# Side-chain swaps in a minibinder against a DUF1877 family protein

The target was a DUF1877 family protein from Bacillota.

Target sequence: MSLIVSIIKKNNIIVDTELLEAQVPEPHNNLFGFESYREKLWGMDTINELGCELIFSLKGTNIYAFDEDLDKLRSEFLILLDNLDVIQLHIGDYRDFIEFAAGNALEMIKIALTEKDKVGIAIW

Starting minibinder sequence: QEPSKLAERDMRRKKRRFRKKARKRLAEAKKKFEANGGGVAALGDFSFFELIYLVTAYLALKEEQ

Computed backbone of the complex, before any changes:
Amino acid sequence: MSLIVSIIKKNNIIVDTELLEAQVPEPHNNLFGFESYREKLWGMDTINELGCELIFSLKGTNIYAFDEDLDKLRSEFLILLDNLDVIQLHIGDYRDFIEFAAGNALEMIKIALTEKDKVGIAIW
Amino acid sequence: QEPSKLAERDMRRKKRRFRKKARKRLAEAKKKFEANGGGVAALGDFSFFELIYLVTAYLALKEEQ
């Protein structure tokens, strides 16, 4: 089963999240890996030790980021990209995958931030 | 905060759309690969991110079977 990153709406909001997601530029899309990556990558202790608490939470739950958590999630993906060598040393060779997946999430977050009062990000 | 049941329905719909798009992209990639000779050299016609997507999507769909 795949993991995906998506734009989701707040309760009682009328917005076309599919239209927003269509703004993500190539080569990026909504792919975020496998369910097994919850244990093998996202939920490894190194991720939490880097300060990526939201990403680390994928070990046991899904991400539903609204408001301030959008900015926090954006920062966490930037931390991953700044620490690819540390991740490779302690977790394994996921460099190219993390570049792709974090890029997918960052493009999706960028679009969600333009409608921050209406939408957020889910990683599920 | 826990998501509403509506948010969960939305995510289930988005995963179904992801799977449909992934099957379409895999079929098109197979056609392109075969049109370019079908050997390892034909992989050079795919970007690195596209190959990551195709492999990841293929394995994810296979796990559902």

All structures and effects on binding described here were computed predictions, not measurements.

## 1. K14->A

In the starting design, K14 on the binder's first helix lay against target S6 and E21, hydrogen-bonded to T17 and the backbone of I7, and formed salt bridges with E18 and E21. The K14->A design ranked far higher and became the running best.

Binder A14 and D10 now met target W124, and binder A7 replaced P3 against target Y64. Binder S4 lost its hydrogen bond to target N11, and binder M11 left target I4. Removing the long lysine may have let the helix settle against the aromatic residues, outweighing the lost polar bonds.

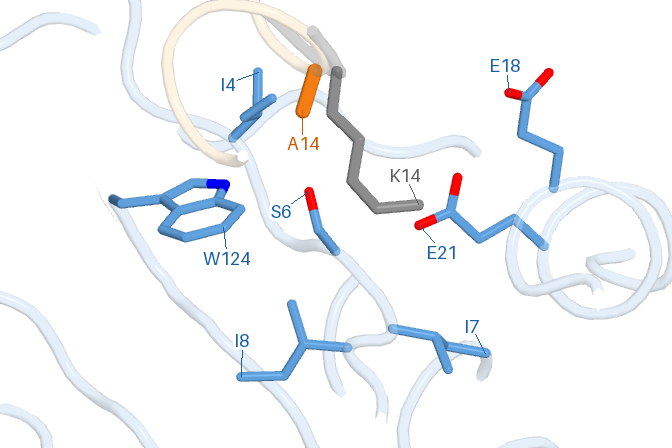
K14->A, with the old side chain in gray, the new one in orange, and target residues including S6, E18, E21 and W124 in blue. Each close-up shows one of several predicted models, with close polar atoms joined by dashes; the discussion ignores those that don't recur across predictions.

## 2. F49->N

F49, on the binder's third helix, sat among target P27, H28, E99 and F100. The swap F49->N was predicted to impair binding severely and was dropped. Asparagine reached only P27 and F100, and binder I52 lost contact with target D96. A small polar amide probably could not cover the surface that the phenyl ring had spanned.

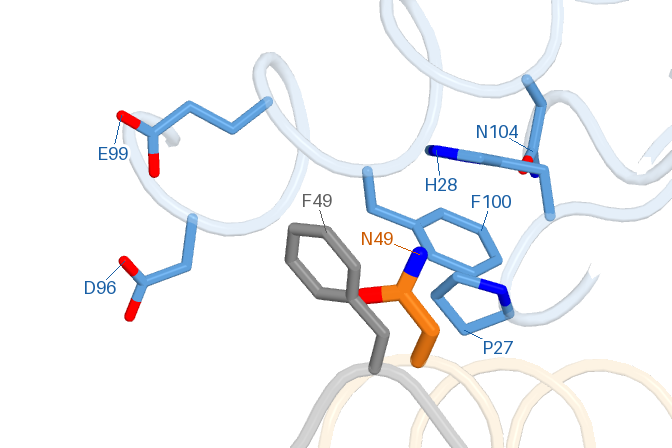
F49->N among target P27, H28, E99 and F100.

## 3. F18->N

Binder F18, on the first helix, rested on target S2, I4 and L31. With F18->N the design ranked far below the running best, so phenylalanine stayed. The prediction gave no reliable placement from which to read new contacts, but a polar side chain was plausibly a poor partner for the aliphatic I4 and L31.

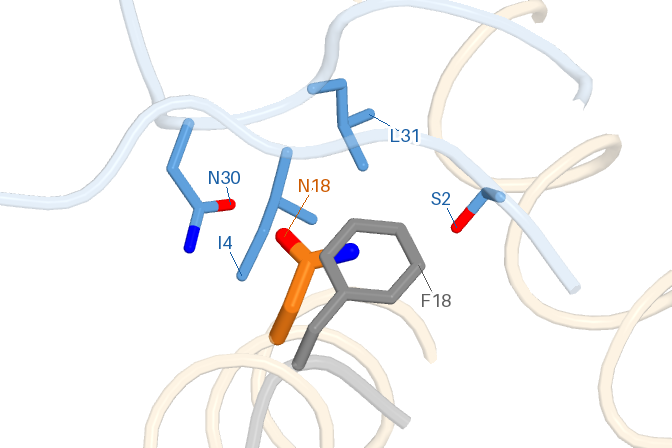
F18->N near target S2, I4, N30 and L31.

## 4. L59->F and A60->G

On the binder's third helix, L59 leaned on target F34, while A60 grazed target S2 and F34. Together, L59->F and A60->G were expected to hurt binding greatly, and neither was kept.

Both positions retained their partners, and binder F18 added a contact with target N30, so the contacts did not explain the loss. Glycine may have destabilized the helix, or the larger ring may have fitted poorly, but neither swap was tested alone.

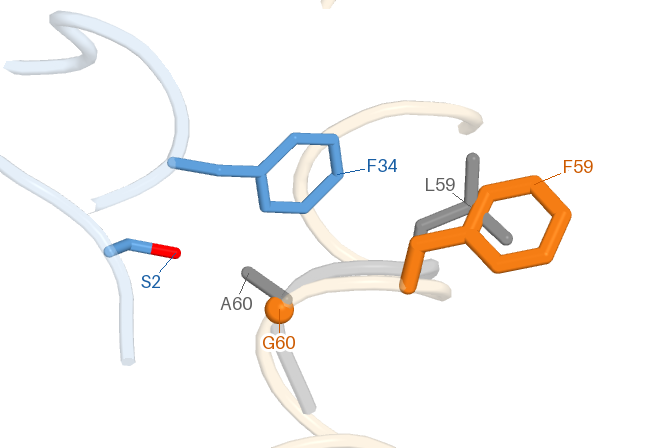
L59->F and A60->G beside target S2 and F34.

## 5. F48->K

Binder F48, on the third helix, lay against the acidic target residue D96. F48->K was predicted to improve binding and was carried into the running best.

Lysine kept that contact and formed salt bridges with target D96 and E99, although binder D10 lost touch with target W124. A positive charge likely suited these carboxylates better than a neutral ring did.

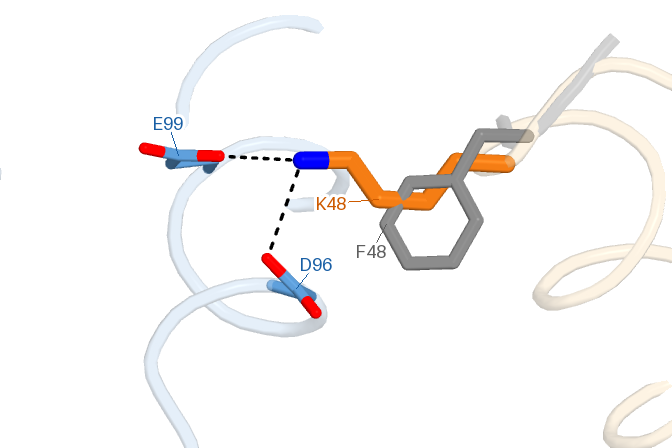
F48->K with target D96 and E99.

## 6. M11->F and I52->M

Binder M11 touched target W124, and binder I52 sat against target D96, F97 and F100. The design combining M11->F and I52->M ranked far lower than the running best and was set aside.

The new residues met the same partners, but salt bridges were lost between binder K15 and target E35 and between binder K48 and target E99. Altered side-chain shapes may have shifted these neighbors, although the effect could not be assigned to either swap.

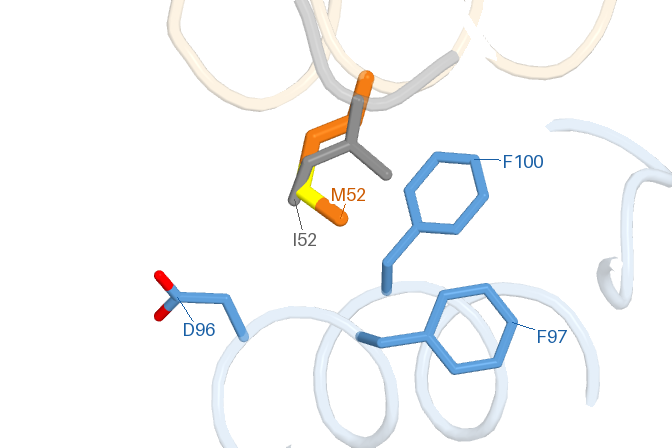
I52->M against target D96, F97 and F100.

## 7. A7->G

A7, early in the binder's first helix, rested against target Y64. A7->G left the ranking essentially unchanged, and alanine was retained. Glycine lost the Y64 contact and only brushed target W124, which suggested that the methyl group had contributed little.

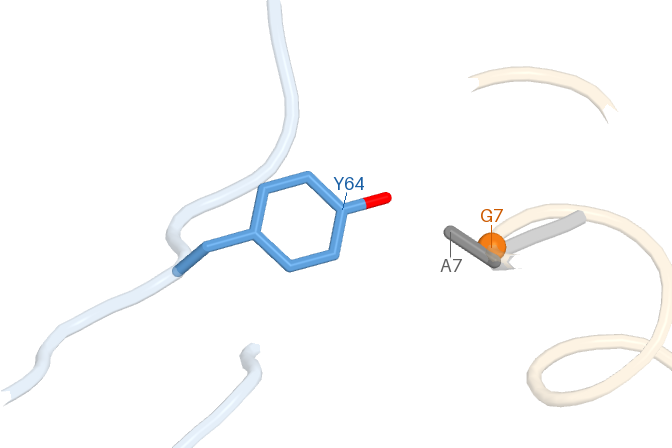
A7->G next to target Y64.

## 8. D45->A and A60->I

D45, on the binder's second helix, had no consistent partner on the target, while binder A60 made only glancing contact with target S2 and F34. With D45->A and A60->I the design ranked higher, and both swaps entered the running best.

Binder I60 packed against target S2 and F34, and binder E63 also came to rest on F34, whereas A45 still had no stable contact. Better filling by the branched hydrophobic isoleucine was the likelier explanation, but a contribution from D45->A could not be excluded.

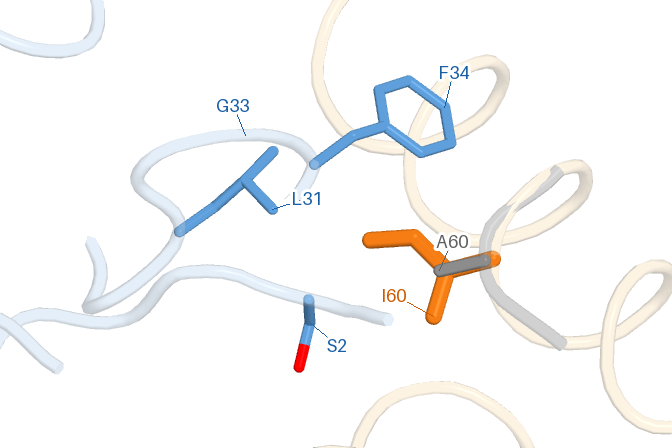
A60->I among target S2, L31, G33 and F34.

## 9. D10->W and E63->F

In the running best, binder D10 lay against target W124, and binder E63 against target F34. The pair D10->W and E63->F was expected neither to help nor to hurt, and was not adopted.

W10 only skimmed target W124, and F63 found no lasting partner, while binder E64 gained hydrogen bonds to the backbones of target M1 and S2. These gains and losses may have offset each other.

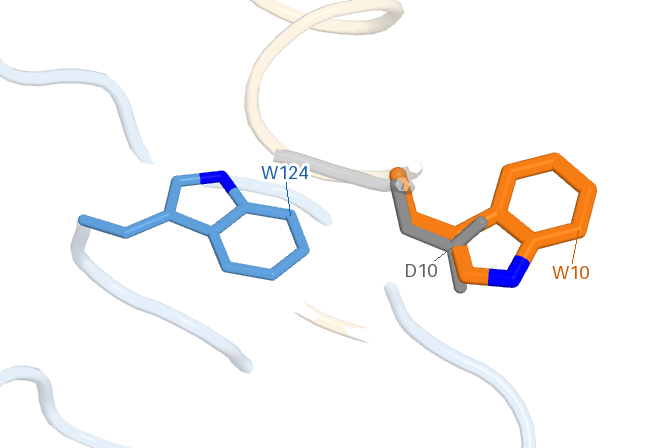
D10->W beside target W124.

## 10. A7->F

The swap A7->F placed a ring where the binder's alanine had touched target Y64. This design ranked about level with the running best, which stayed in place.

F7 reached target I8, Y64, F66 and W124, while binder E63 lost its contact with target F34. The broader packing brought no evident benefit. Since glycine, alanine and phenylalanine all fared alike, position 7 seemed insensitive to size.

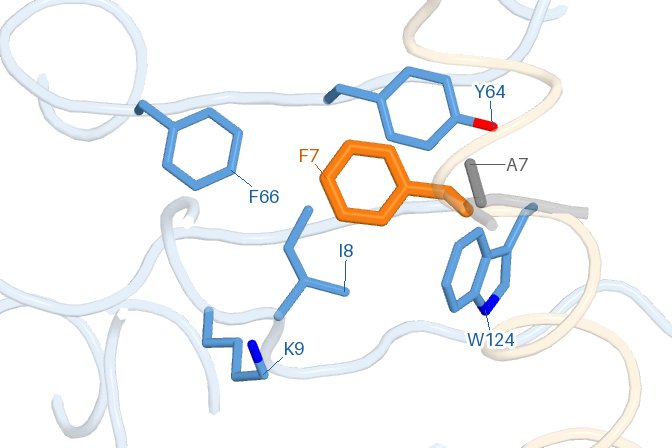
A7->F with target I8, Y64, F66 and W124.

## 11. Q1->K

Q1, in the binder's N-terminal loop, made no persistent contact with the target. Q1->K had no appreciable predicted effect on binding and was not carried forward. Lysine likewise found no steady partner, so its charge probably mattered little. Binder E63 again lost contact with target F34 without apparent cost.

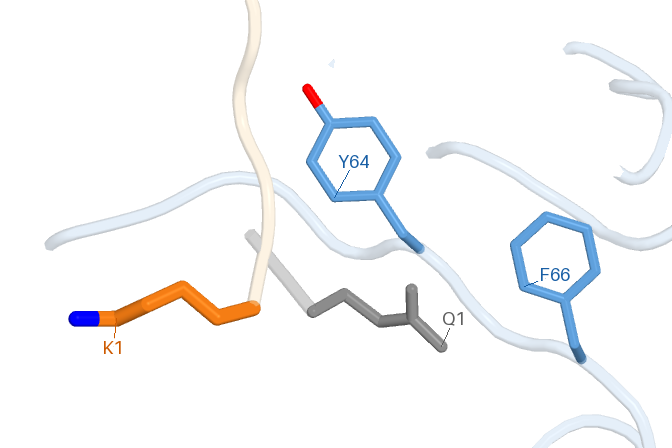
Q1->K shown with target Y64 and F66.

## 12. D10->E

Binder D10, which contacted target W124, was lengthened by one methylene group in D10->E. The ranking hardly moved, and aspartate remained. Glutamate kept the negative charge but only grazed W124, implying that close packing from this position was dispensable.

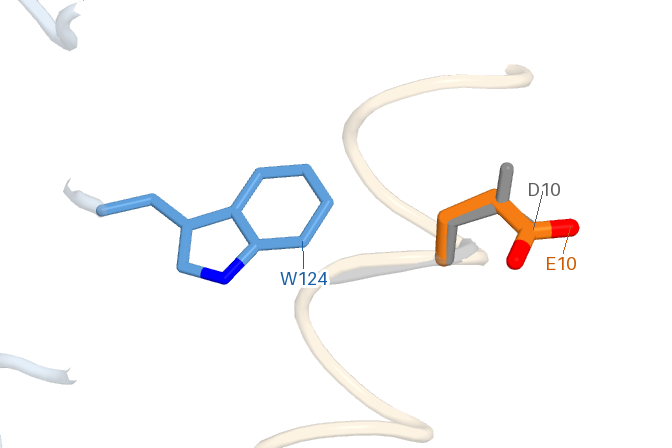
D10->E next to target W124.

## 13. R25->K

R25, on the binder's first helix, formed a salt bridge with target E26. Predicted binding was about the same after R25->K, and the running best kept its arginine. Lysine made the same salt bridge, so either positive group appeared adequate.

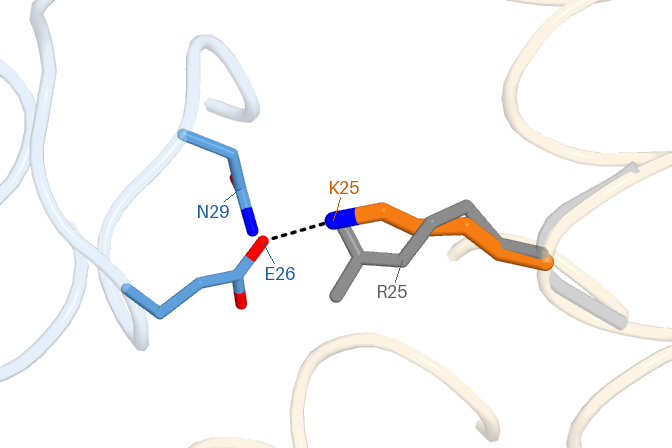
R25->K near target E26 and N29.

## 14. Y53->F

Y53, on the binder's third helix, lay against target N29, L31 and F100. The Y53->F design, which lacked the hydroxyl group, ranked alongside the running best and did not replace it.

Phenylalanine kept the same partners, suggesting that the ring supplied the useful packing. The salt bridge from binder R25 to target E26 disappeared with no evident penalty.

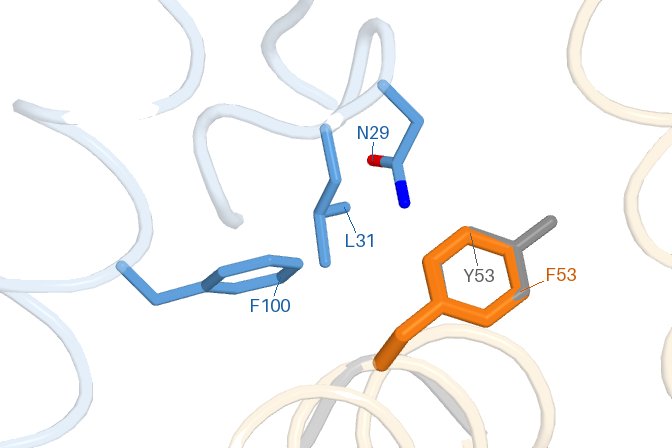
Y53->F against target N29, L31 and F100.

## 15. K5->P

K5, at the start of the binder's first helix, had no regular contact with the target. K5->P was predicted to leave binding much as it was, and lysine stayed. Proline made no regular contact either. It was probably tolerated because the first turn of a helix does not need the backbone amide hydrogen that proline lacks.

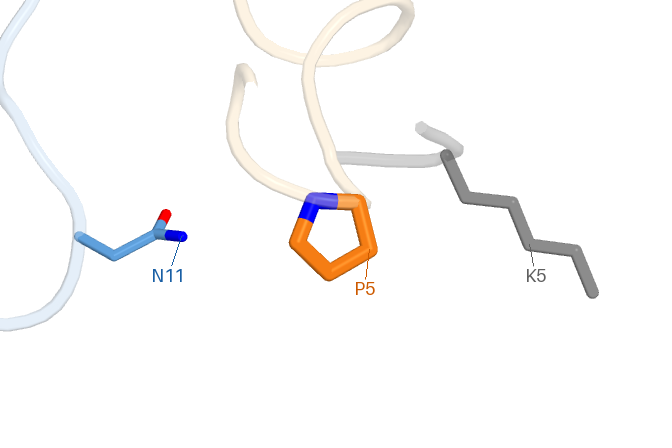
K5->P with target N11, the old binder superimposed on the new pose.

## 16. F18->M and I60->Q

Binder F18 covered target S2, I4 and L31, while binder I60 lay on target S2 and F34. In combination, F18->M and I60->Q were predicted to impair binding sharply, leaving the running best unchanged.

M18 reached only target I4, whereas Q60 kept its partners and added a hydrogen bond to the backbone of target G33. Loss of the ring was a plausible cause, consistent with F18->N, but the polar side chain at position 60 may also have contributed.

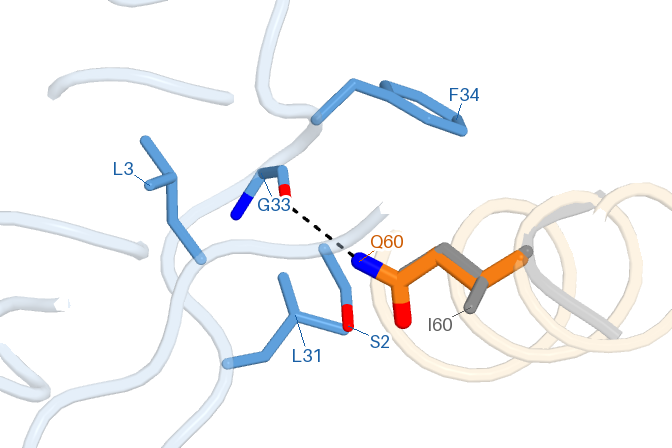
I60->Q among target S2, L31, G33 and F34.

## The overall best design

Design 8 was the overall best. It carried K14->A, D45->A, F48->K and A60->I, ranked far higher than the starting design, and had a confidently predicted interface.

Final minibinder sequence: QEPSKLAERDMRRAKRRFRKKARKRLAEAKKKFEANGGGVAALGAFSKFELIYLVTAYLILKEEQ

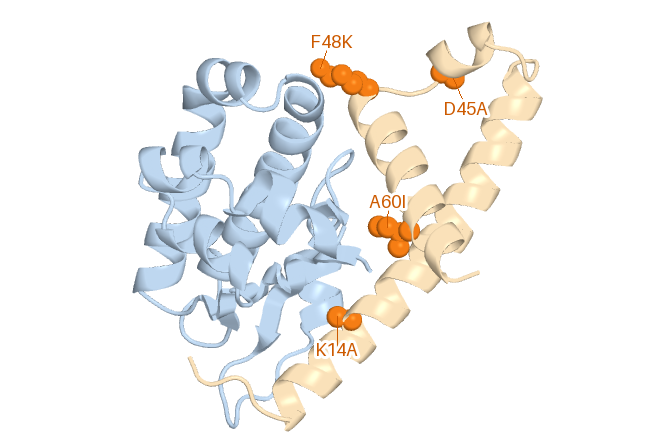
The whole final complex, with the target in pale blue, the binder in pale orange, and side chains that differ from the start as orange spheres.

## What the predictions favored

The modelled interface rested on the binder's first and third helices. The predictions favored aromatic rings at binder position 18, against target S2, I4 and L31, and at position 49, against target P27, H28, E99 and F100. They also preferred a small residue at 14, beside target W124, and a positive one at 48, facing target D96. A branched hydrophobic residue at 60 appeared to suit target F34, although that position was changed only in pairs.

Either tyrosine or phenylalanine served at binder position 53, and positions 1, 5, 7, 10 and 25 tolerated the swaps tried. Binder K15 and R17 formed salt bridges with target E35 and E18, respectively, and binder T56 packed against target L31 and F34, but their importance went untested.

The clearest choices to avoid in the binder were asparagine at 18 or 49 and lysine at 14, despite that lysine's polar bonds. The predictions also disfavored L59->F with A60->G, M11->F with I52->M, and F18->M with I60->Q. Overall, they favored a binder that covered the target's hydrophobic patches with rings, met its acidic helix with a positive charge, and stayed compact at position 14.